Engineer: What is the target?

Analyst: It is a bacterial nucleotidyltransferase domain-containing protein, possibly just one domain of it. The site spans a helical face, neighbouring strands and loops, mixing hydrophobic and acidic side chains.

Engineer: The target sequence is MIPATGKTQVERVVRAFAEELVKRLGGQIYEVIWYGSTARGDAEEESDIDVAVICQSDDAKAEDFIWTIASEFGLEHDTFLDVRVISGERFYGEWGQLSYLAEDIQKEGIPIWKRSERATATN

The starting nanobody, numbered sequentially along its chain, is QVQLVESGGGLVQPGGSLRLSCAASGFTLSRAVMGWYRQAPGKQRELVARFTFNGLTRYADSVKGRFTISGDNAKNTVYLQMNSLKPEDTAVYYCNAYVARRGEYLYFEKYWGQGTQVTVSS

Predicted complex (target, then binder):
């Protein structure tokens, strides 16, 4: 029996998504943040789920992998994970201070995962 | 400039079949999550089928076993084969795409086609 609202189910999906990302990408993932109307609790029934993924770099392979996992989770849960993949350099730097998107994520977002310390790529 | 152009709608008797096409331009299917939605008069738009570039599909319960979504990467076109049509399938059918974009960050951009009318009537 599911006693909670759709918001509780959405949170479970986002947490499962974050766990899979960290399992696959490890230290490349800095933060996963749930935001937007579903996180605020004012989403319509068929609203997309807004998720920000802050990662180490703009590596296209990592971004494509994150996108693939998000698409698969969305299909499994009859929704769409509308993912933004943002480098830490941008999110924590000047862009993050000036962007309305970054402001929304930082001020209204619900943190789902945050790395305790960053790792560098060995390549 | 992304465009989604639906075709293949029309009038059909109950039990009949139609194949809808969605010709995409401005992106390749391998960079998108494609879908078909429908909207009957006075009702909310609802998901019918969704398709990812790696071949995963999902269907609304009301159309499972009767409808099939597929893609042709060479023609950059997504299809919806609709069999055993019922009067309750009458709606405007919309092609939808979530296209992966790369700018200052990776995001999806959502696009809708103009729609094609499907009418199932005696």
């Amino acid at each position: 029996m599911i006693p909670a609202t759709g918001k509780t189910q959405v949170e479970r999906v986002v947490r499962a998504f974050a766990e899979e990302l960290v399992k696959r990408l490890g230290g490349q993932i800095y933060e996963v943040i749930w935001y937007g109307s579903t996180a605020r609790g004012d989403a319509e029934e068929e609203s997309d789920i807004d998720v920000a993924v802050i990662c180490q770099s703009d590596d296209a392979k990592a971004e494509d992998f994150i996108w693939t996992i998000a698409s698969e989770f969305g299909l499994e849960h009859d929704t769409f994970l509308d993912v933004r993949v943002i480098s830490g350099e941008r999110f924590y730097g000047e862009w993050g201070q000036l962007s309305y998107l970054a402001e929304d994520i930082q001020k209204e977002g619900i943190p789902i995962w945050k790395r305790s310390e960053r790792a560098t790529a060995t390549n | 400039q992304v465009q989604l152009v639906e075709s293949g709608g029309g009038l059909v008797q109950p039990g009949g079949s139609l194949r809808l096409s969605c010709a995409a331009s401005g992106f390749t299917l391998s960079r998108a999550v494609m879908g078909w939605y429908r909207q009957a008069p006075g009702k909310q738009r609802e998901l019918v089928a969704r398709f990812t570039f790696n071949g995963l599909t999902r269907y609304a319960d009301s159309v499972k076993g009767r409808f099939t979504i597929s893609g042709d990467n060479a023609k950059n076109t997504v299809y919806l084969q609709m069999n055993s049509l019922k009067p309750e399938d009458t709606a405007v059918y919309y092609c939808n795409a979530y296209v992966a974009r790369r700018g200052e960050y990776l995001y999806f951009e959502k696009y809708w086609g103009q729609g094609t009318q499907v009418t199932v009537s005696s």

What is the evidence?

Analyst: Every structure and outcome here is a prediction, with no measured affinity behind it. Each candidate mutates the best nanobody so far and is compared with it.

Engineer: What about serine 30 to phenylalanine with phenylalanine 108 to leucine?

Analyst: The pair is predicted to be severely damaging. Ser30 grazes target Trp67, whereas Phe30 finds no stable partner. Leu108 keeps target Trp67 and Phe80 but trades Val83 for Asp82. Nearby, binder Leu106 loses its backbone hydrogen bond to target Val85, suggesting a displaced CDR3.

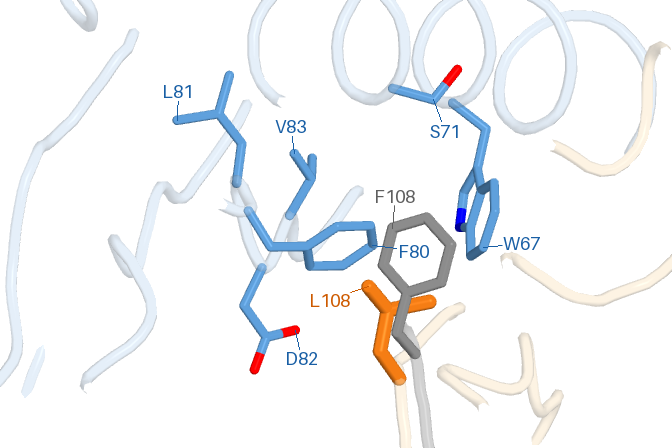
Phenylalanine 108 to leucine near target Trp67, Phe80 and Val83, with the old side chain gray, the new orange and target residues blue. Each close-up shows one of several predicted models, with close polar atoms joined by dashes; the text counts only contacts that most of the models share.

Engineer: Alanine 100 to lysine with phenylalanine 108 to isoleucine?

Analyst: This is predicted to be advantageous, and becomes the best design so far. Lys100 keeps alanine's contact with target Trp67 and adds a salt bridge to Asp64, while Ile108 preserves the packing against target Trp67, Phe80 and Val83. The charge pairing may explain the gain, though neither mutation is isolated.

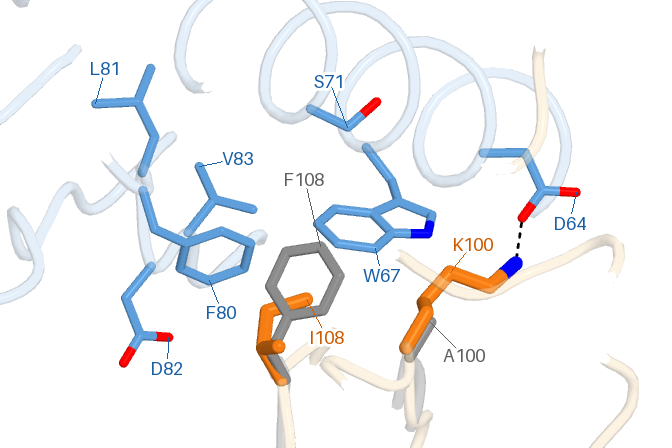
Alanine 100 to lysine and phenylalanine 108 to isoleucine near target Asp64, Trp67 and Phe80.

Engineer: Leucine 56 to methionine with arginine 58 to valine?

Analyst: Severe damage is predicted, with no reliable docking. In CDR2, Leu56 lies against target Glu72 and Leu75, and Arg58 against Leu75 with a salt bridge to Asp78. Valine lacks arginine's reach and charge, which may matter.

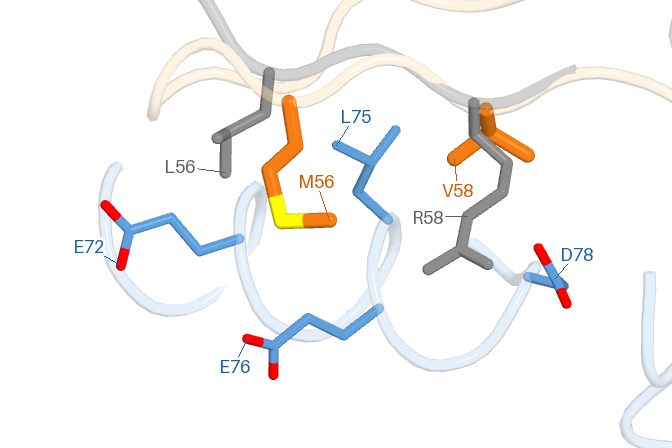
Leucine 56 to methionine and arginine 58 to valine, overlaid on the earlier pose near target Glu72, Leu75 and Asp78.

Engineer: Arginine 102 to asparagine with tyrosine 107 to tryptophan?

Analyst: These are predicted to be very damaging. Arg102 pairs with target Glu63 and hydrogen-bonds to the target's Asp58 backbone; Asn102 makes no lasting contact. Trp107 leans on target Arg84, which tyrosine only brushes, and the backbone bond to Val85 disappears again.

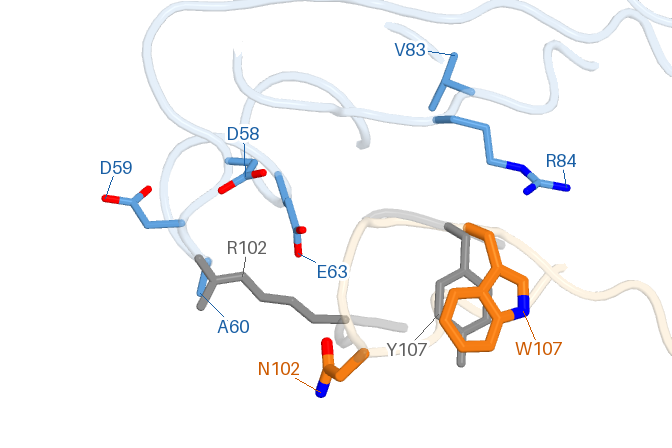
Arginine 102 to asparagine and tyrosine 107 to tryptophan near target Asp58, Glu63 and Arg84.

Engineer: Arginine 58 to asparagine with tyrosine 107 to serine?

Analyst: The prediction is again severely damaging, and the binder's placement is uncertain. Asparagine cannot form the salt bridge to target Asp78, and serine removes a ring that might support CDR3. Either could be responsible.

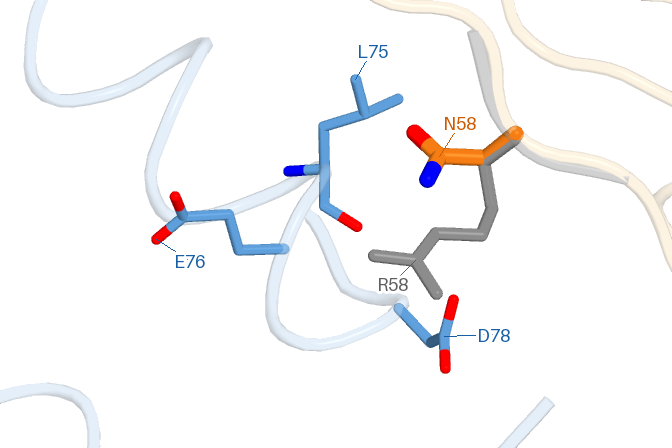
Arginine 58 to asparagine, overlaid on the earlier pose near target Leu75 and Asp78.

Engineer: Arginine 50 to aspartate with threonine 57 to methionine?

Analyst: This candidate is predicted to be heavily damaging, leaving no trustworthy pose. Arg50 touches target Leu75 and donates a hydrogen bond to the Thr79 backbone, while Thr57 is peripheral. Aspartate plausibly suits this acidic surface poorly.

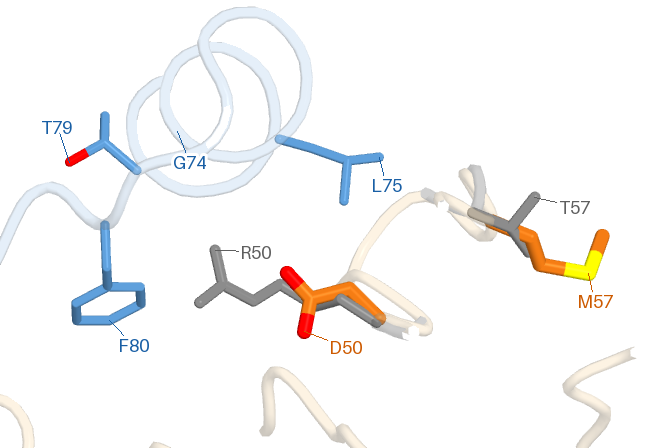
Arginine 50 to aspartate and threonine 57 to methionine, overlaid on the earlier pose near target Leu75 and Thr79.

Engineer: Phenylalanine 53 to tyrosine with leucine 106 to serine?

Analyst: They are predicted to be severely damaging, without a dependable binding mode. Phe53 rests on target Trp67 and Thr68, and Leu106 on Glu63 and Val85. Serine keeps the backbone but may lack the bulk to seat it against the target strand.

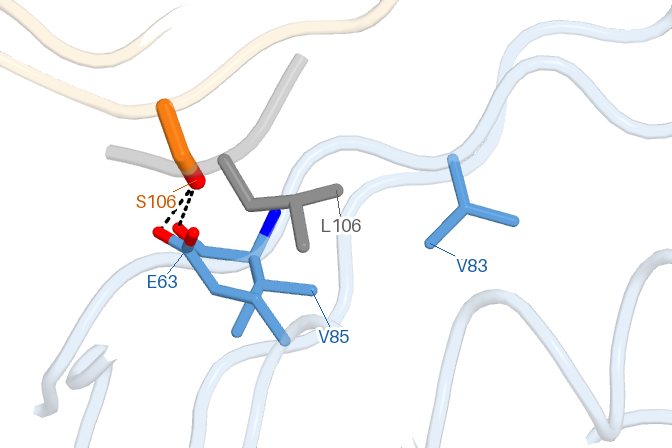
Leucine 106 to serine near target Glu63, Val83 and Val85.

Engineer: Arginine 31 to tyrosine with tyrosine 98 to lysine?

Analyst: These are predicted to be advantageous, and both carry forward. Tyr31 gives up arginine's salt bridge to target Asp64 and only skims Trp67. Lys98 keeps target Phe80 but loses the hydrogen bond to Asp48. The contacts do not explain the gain.

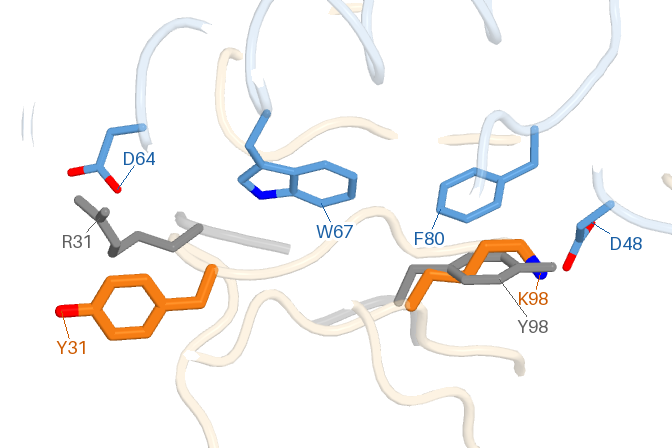
Arginine 31 to tyrosine and tyrosine 98 to lysine near target Asp48, Asp64, Trp67 and Phe80.

Engineer: Threonine 52 to leucine with glutamate 104 to aspartate?

Analyst: An advantageous outcome is predicted, making this the best design so far. Position 52 shifts from target Leu75 to Ser71 and Glu72, perhaps fitting the helix better. Asp104 loses the hydrogen bond to target Trp95 but retains the backbone bond to Arg90. Binder Arg58 swaps target Asp78 for the Leu75 backbone, so that salt bridge appears dispensable.

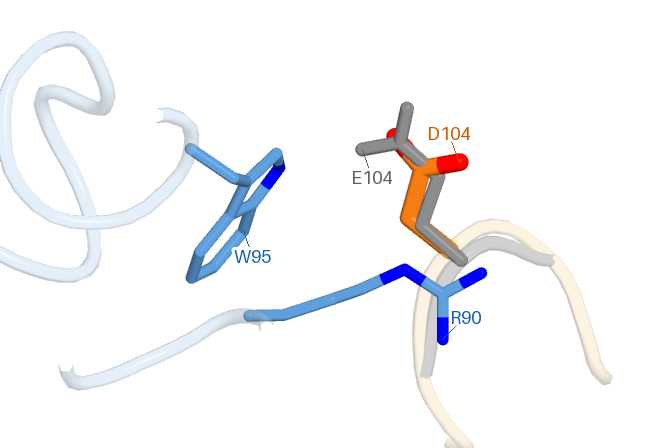
Glutamate 104 to aspartate near target Arg90 and Trp95.

Engineer: Threonine 57 to glutamate with tyrosine 105 to threonine?

Analyst: The combination is predicted to be very damaging. Position 57 stays marginal. Tyr105 nestles among target Arg84, Ile86, Trp95 and Leu101; threonine hydrogen-bonds to Arg84 and touches Trp95, but probably underfills the pocket. The backbone bond to Val85 also goes.

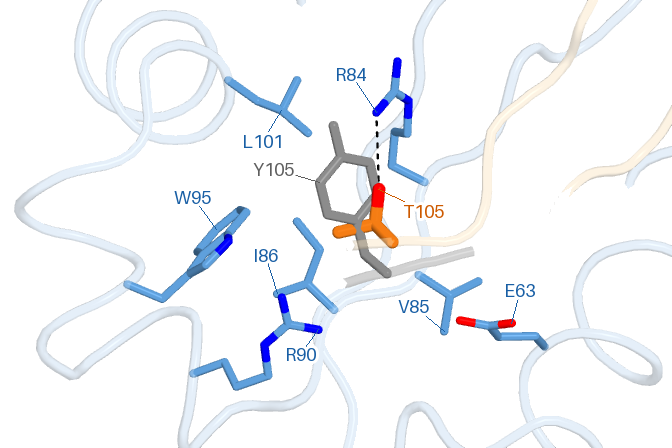
Tyrosine 105 to threonine near target Arg84, Ile86, Trp95 and Leu101.

Engineer: Phenylalanine 53 to tyrosine with aspartate 104 to glycine?

Analyst: This is predicted to be tolerated, with no gain, so neither is kept. Tyr53 still lies on target Trp67, and glycine's backbone still bonds to target Arg90. That points toward Ser106 as the earlier problem, although the background differs.

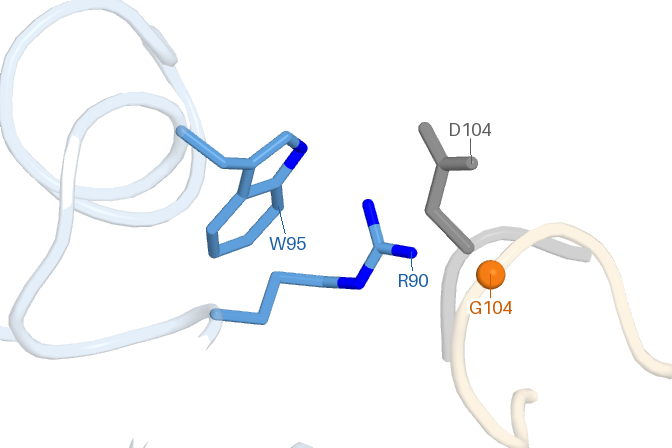
Aspartate 104 to glycine near target Arg90 and Trp95.

Engineer: Alanine 32 to tyrosine with arginine 50 to tryptophan?

Analyst: Extensive damage is predicted. Position 32 only grazes target Trp67 either way. Trp50 packs against target Met1, Leu75, Asp78 and Thr79 but loses arginine's bonds to the Gly74 and Thr79 backbones. Binder Tyr105 slips off target Ile86, so added bulk may shift the pose.

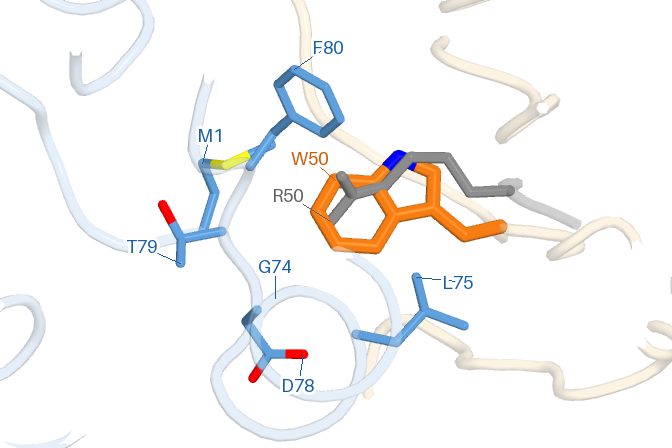
Arginine 50 to tryptophan near target Met1, Gly74, Leu75 and Thr79.

Engineer: Arginine 50 to isoleucine with isoleucine 108 to valine?

Analyst: The predicted effect is neutral, and the best design so far stands. Ile50 also loses those hydrogen bonds while keeping target Leu75, so they seem optional. Val108 drops target Asp82 but holds Trp67 and Phe80.

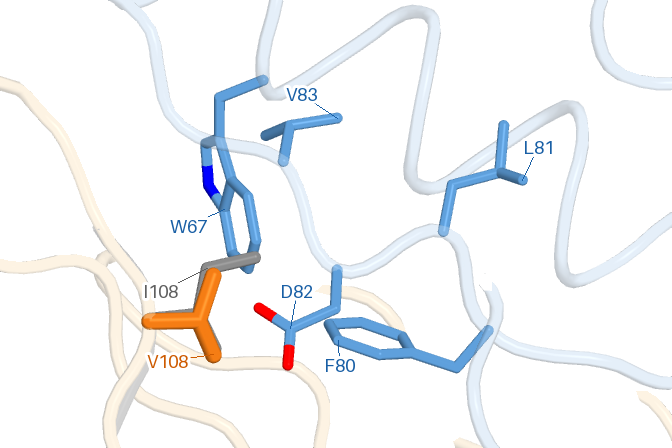
Isoleucine 108 to valine near target Trp67, Phe80 and Asp82.

Engineer: Tyrosine 31 to aspartate with isoleucine 108 to methionine?

Analyst: The pair is predicted to be tolerated, without improvement, and is set aside. Asp31, like tyrosine, hardly meets target Trp67. Met108 covers target Trp67 and Phe80, suggesting some latitude in hydrophobic shape.

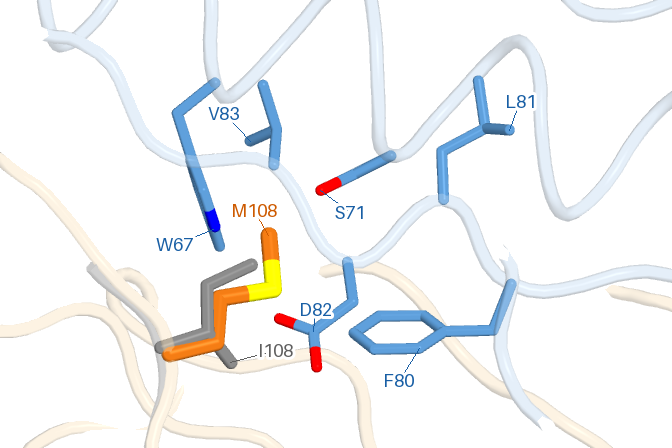
Isoleucine 108 to methionine near target Trp67 and Phe80.

Engineer: Arginine 102 to phenylalanine with tyrosine 107 to phenylalanine?

Analyst: This too is predicted to be neutral and is not adopted. Phe102 keeps target Ala60 without the Glu63 salt bridge, so losing that bridge probably does not alone explain the Asn102 candidate. Phe107 brushes target Val83 and Arg84 as tyrosine does.

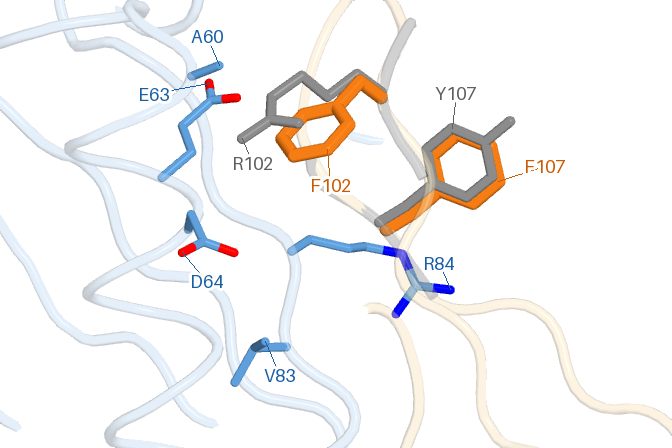
Arginine 102 to phenylalanine and tyrosine 107 to phenylalanine near target Ala60, Glu63 and Arg84.

Engineer: Leucine 56 to isoleucine with tyrosine 107 to isoleucine?

Analyst: These are predicted to be severely damaging. Ile56 keeps target Glu72 but loses Leu75, and Ile107 loses even tyrosine's light touch. Such small contact changes leave the size of the drop unexplained, though the ring at 107 may help shape the loop.

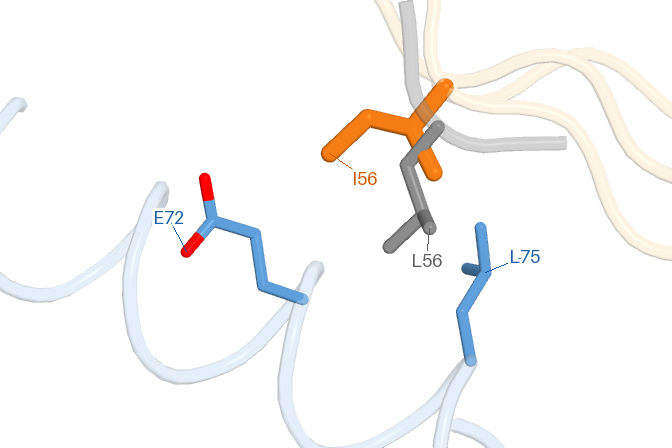
Leucine 56 to isoleucine near target Glu72 and Leu75.

Engineer: Arginine 102 to aspartate with isoleucine 108 to tyrosine?

Analyst: The prediction is plainly damaging. Asp102 replaces the salt bridge with a negative charge beside target Glu63. Tyr108 adds hydrogen bonds to target Trp67 and Ser71, but repulsion may outweigh them.

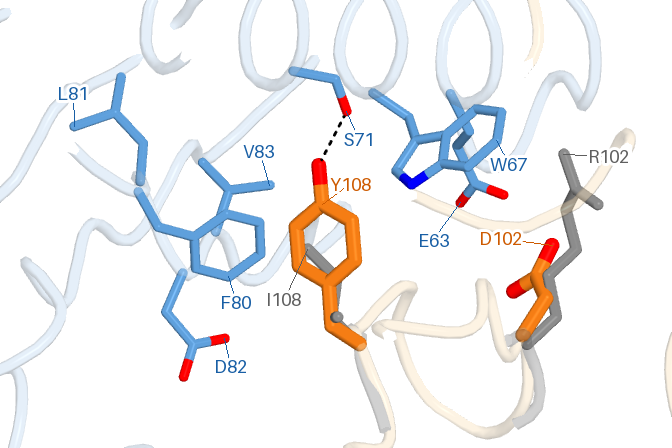
Arginine 102 to aspartate and isoleucine 108 to tyrosine near target Glu63, Trp67 and Ser71.

Engineer: Which design is best overall?

Analyst: The one carrying Tyr31, Leu52, Lys98, Lys100, Asp104 and Ile108. It is predicted to be far better than the start, with a confidently modelled interface. Its sequence is QVQLVESGGGLVQPGGSLRLSCAASGFTLSYAVMGWYRQAPGKQRELVARFLFNGLTRYADSVKGRFTISGDNAKNTVYLQMNSLKPEDTAVYYCNAKVKRRGDYLYIEKYWGQGTQVTVSS

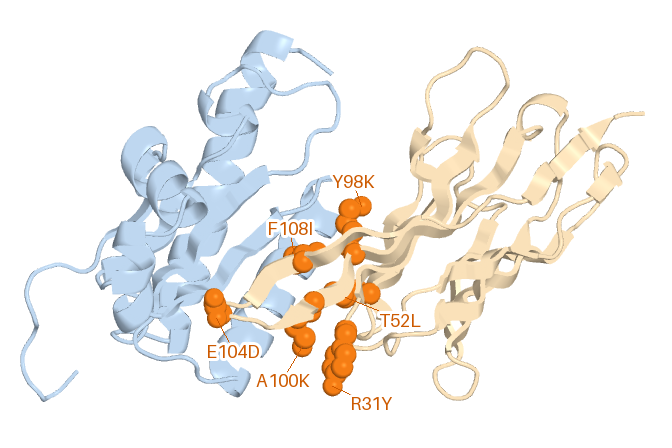
The final complex, with the target pale blue, the binder pale orange and side chains differing from the start as orange spheres.

Engineer: What does this target want from a binder?

Analyst: With mutations always paired, individual preferences are inferred. In CDR3, the predictions favor Tyr105 in the pocket by target Trp95, Leu106 with its backbone bonded to target Val85, tyrosine or phenylalanine at 107, and isoleucine, valine or methionine at 108 over target Trp67 and Phe80. They favor Lys100 facing target Asp64, and Lys110 remains paired with target Asp48 and Asp82.

In CDR2, they favor an aromatic at 53 on target Trp67, with Leu52, Asn54, Leu56 and Arg58 along the helix bearing target Glu72 and Leu75. Position 50 accepts arginine or isoleucine, and 31 and 104 are permissive. The predictions argue against aspartate at 50 or 102, tryptophan at 50, small polar residues at 105 to 107, and anything that pulls CDR3 off the target strand.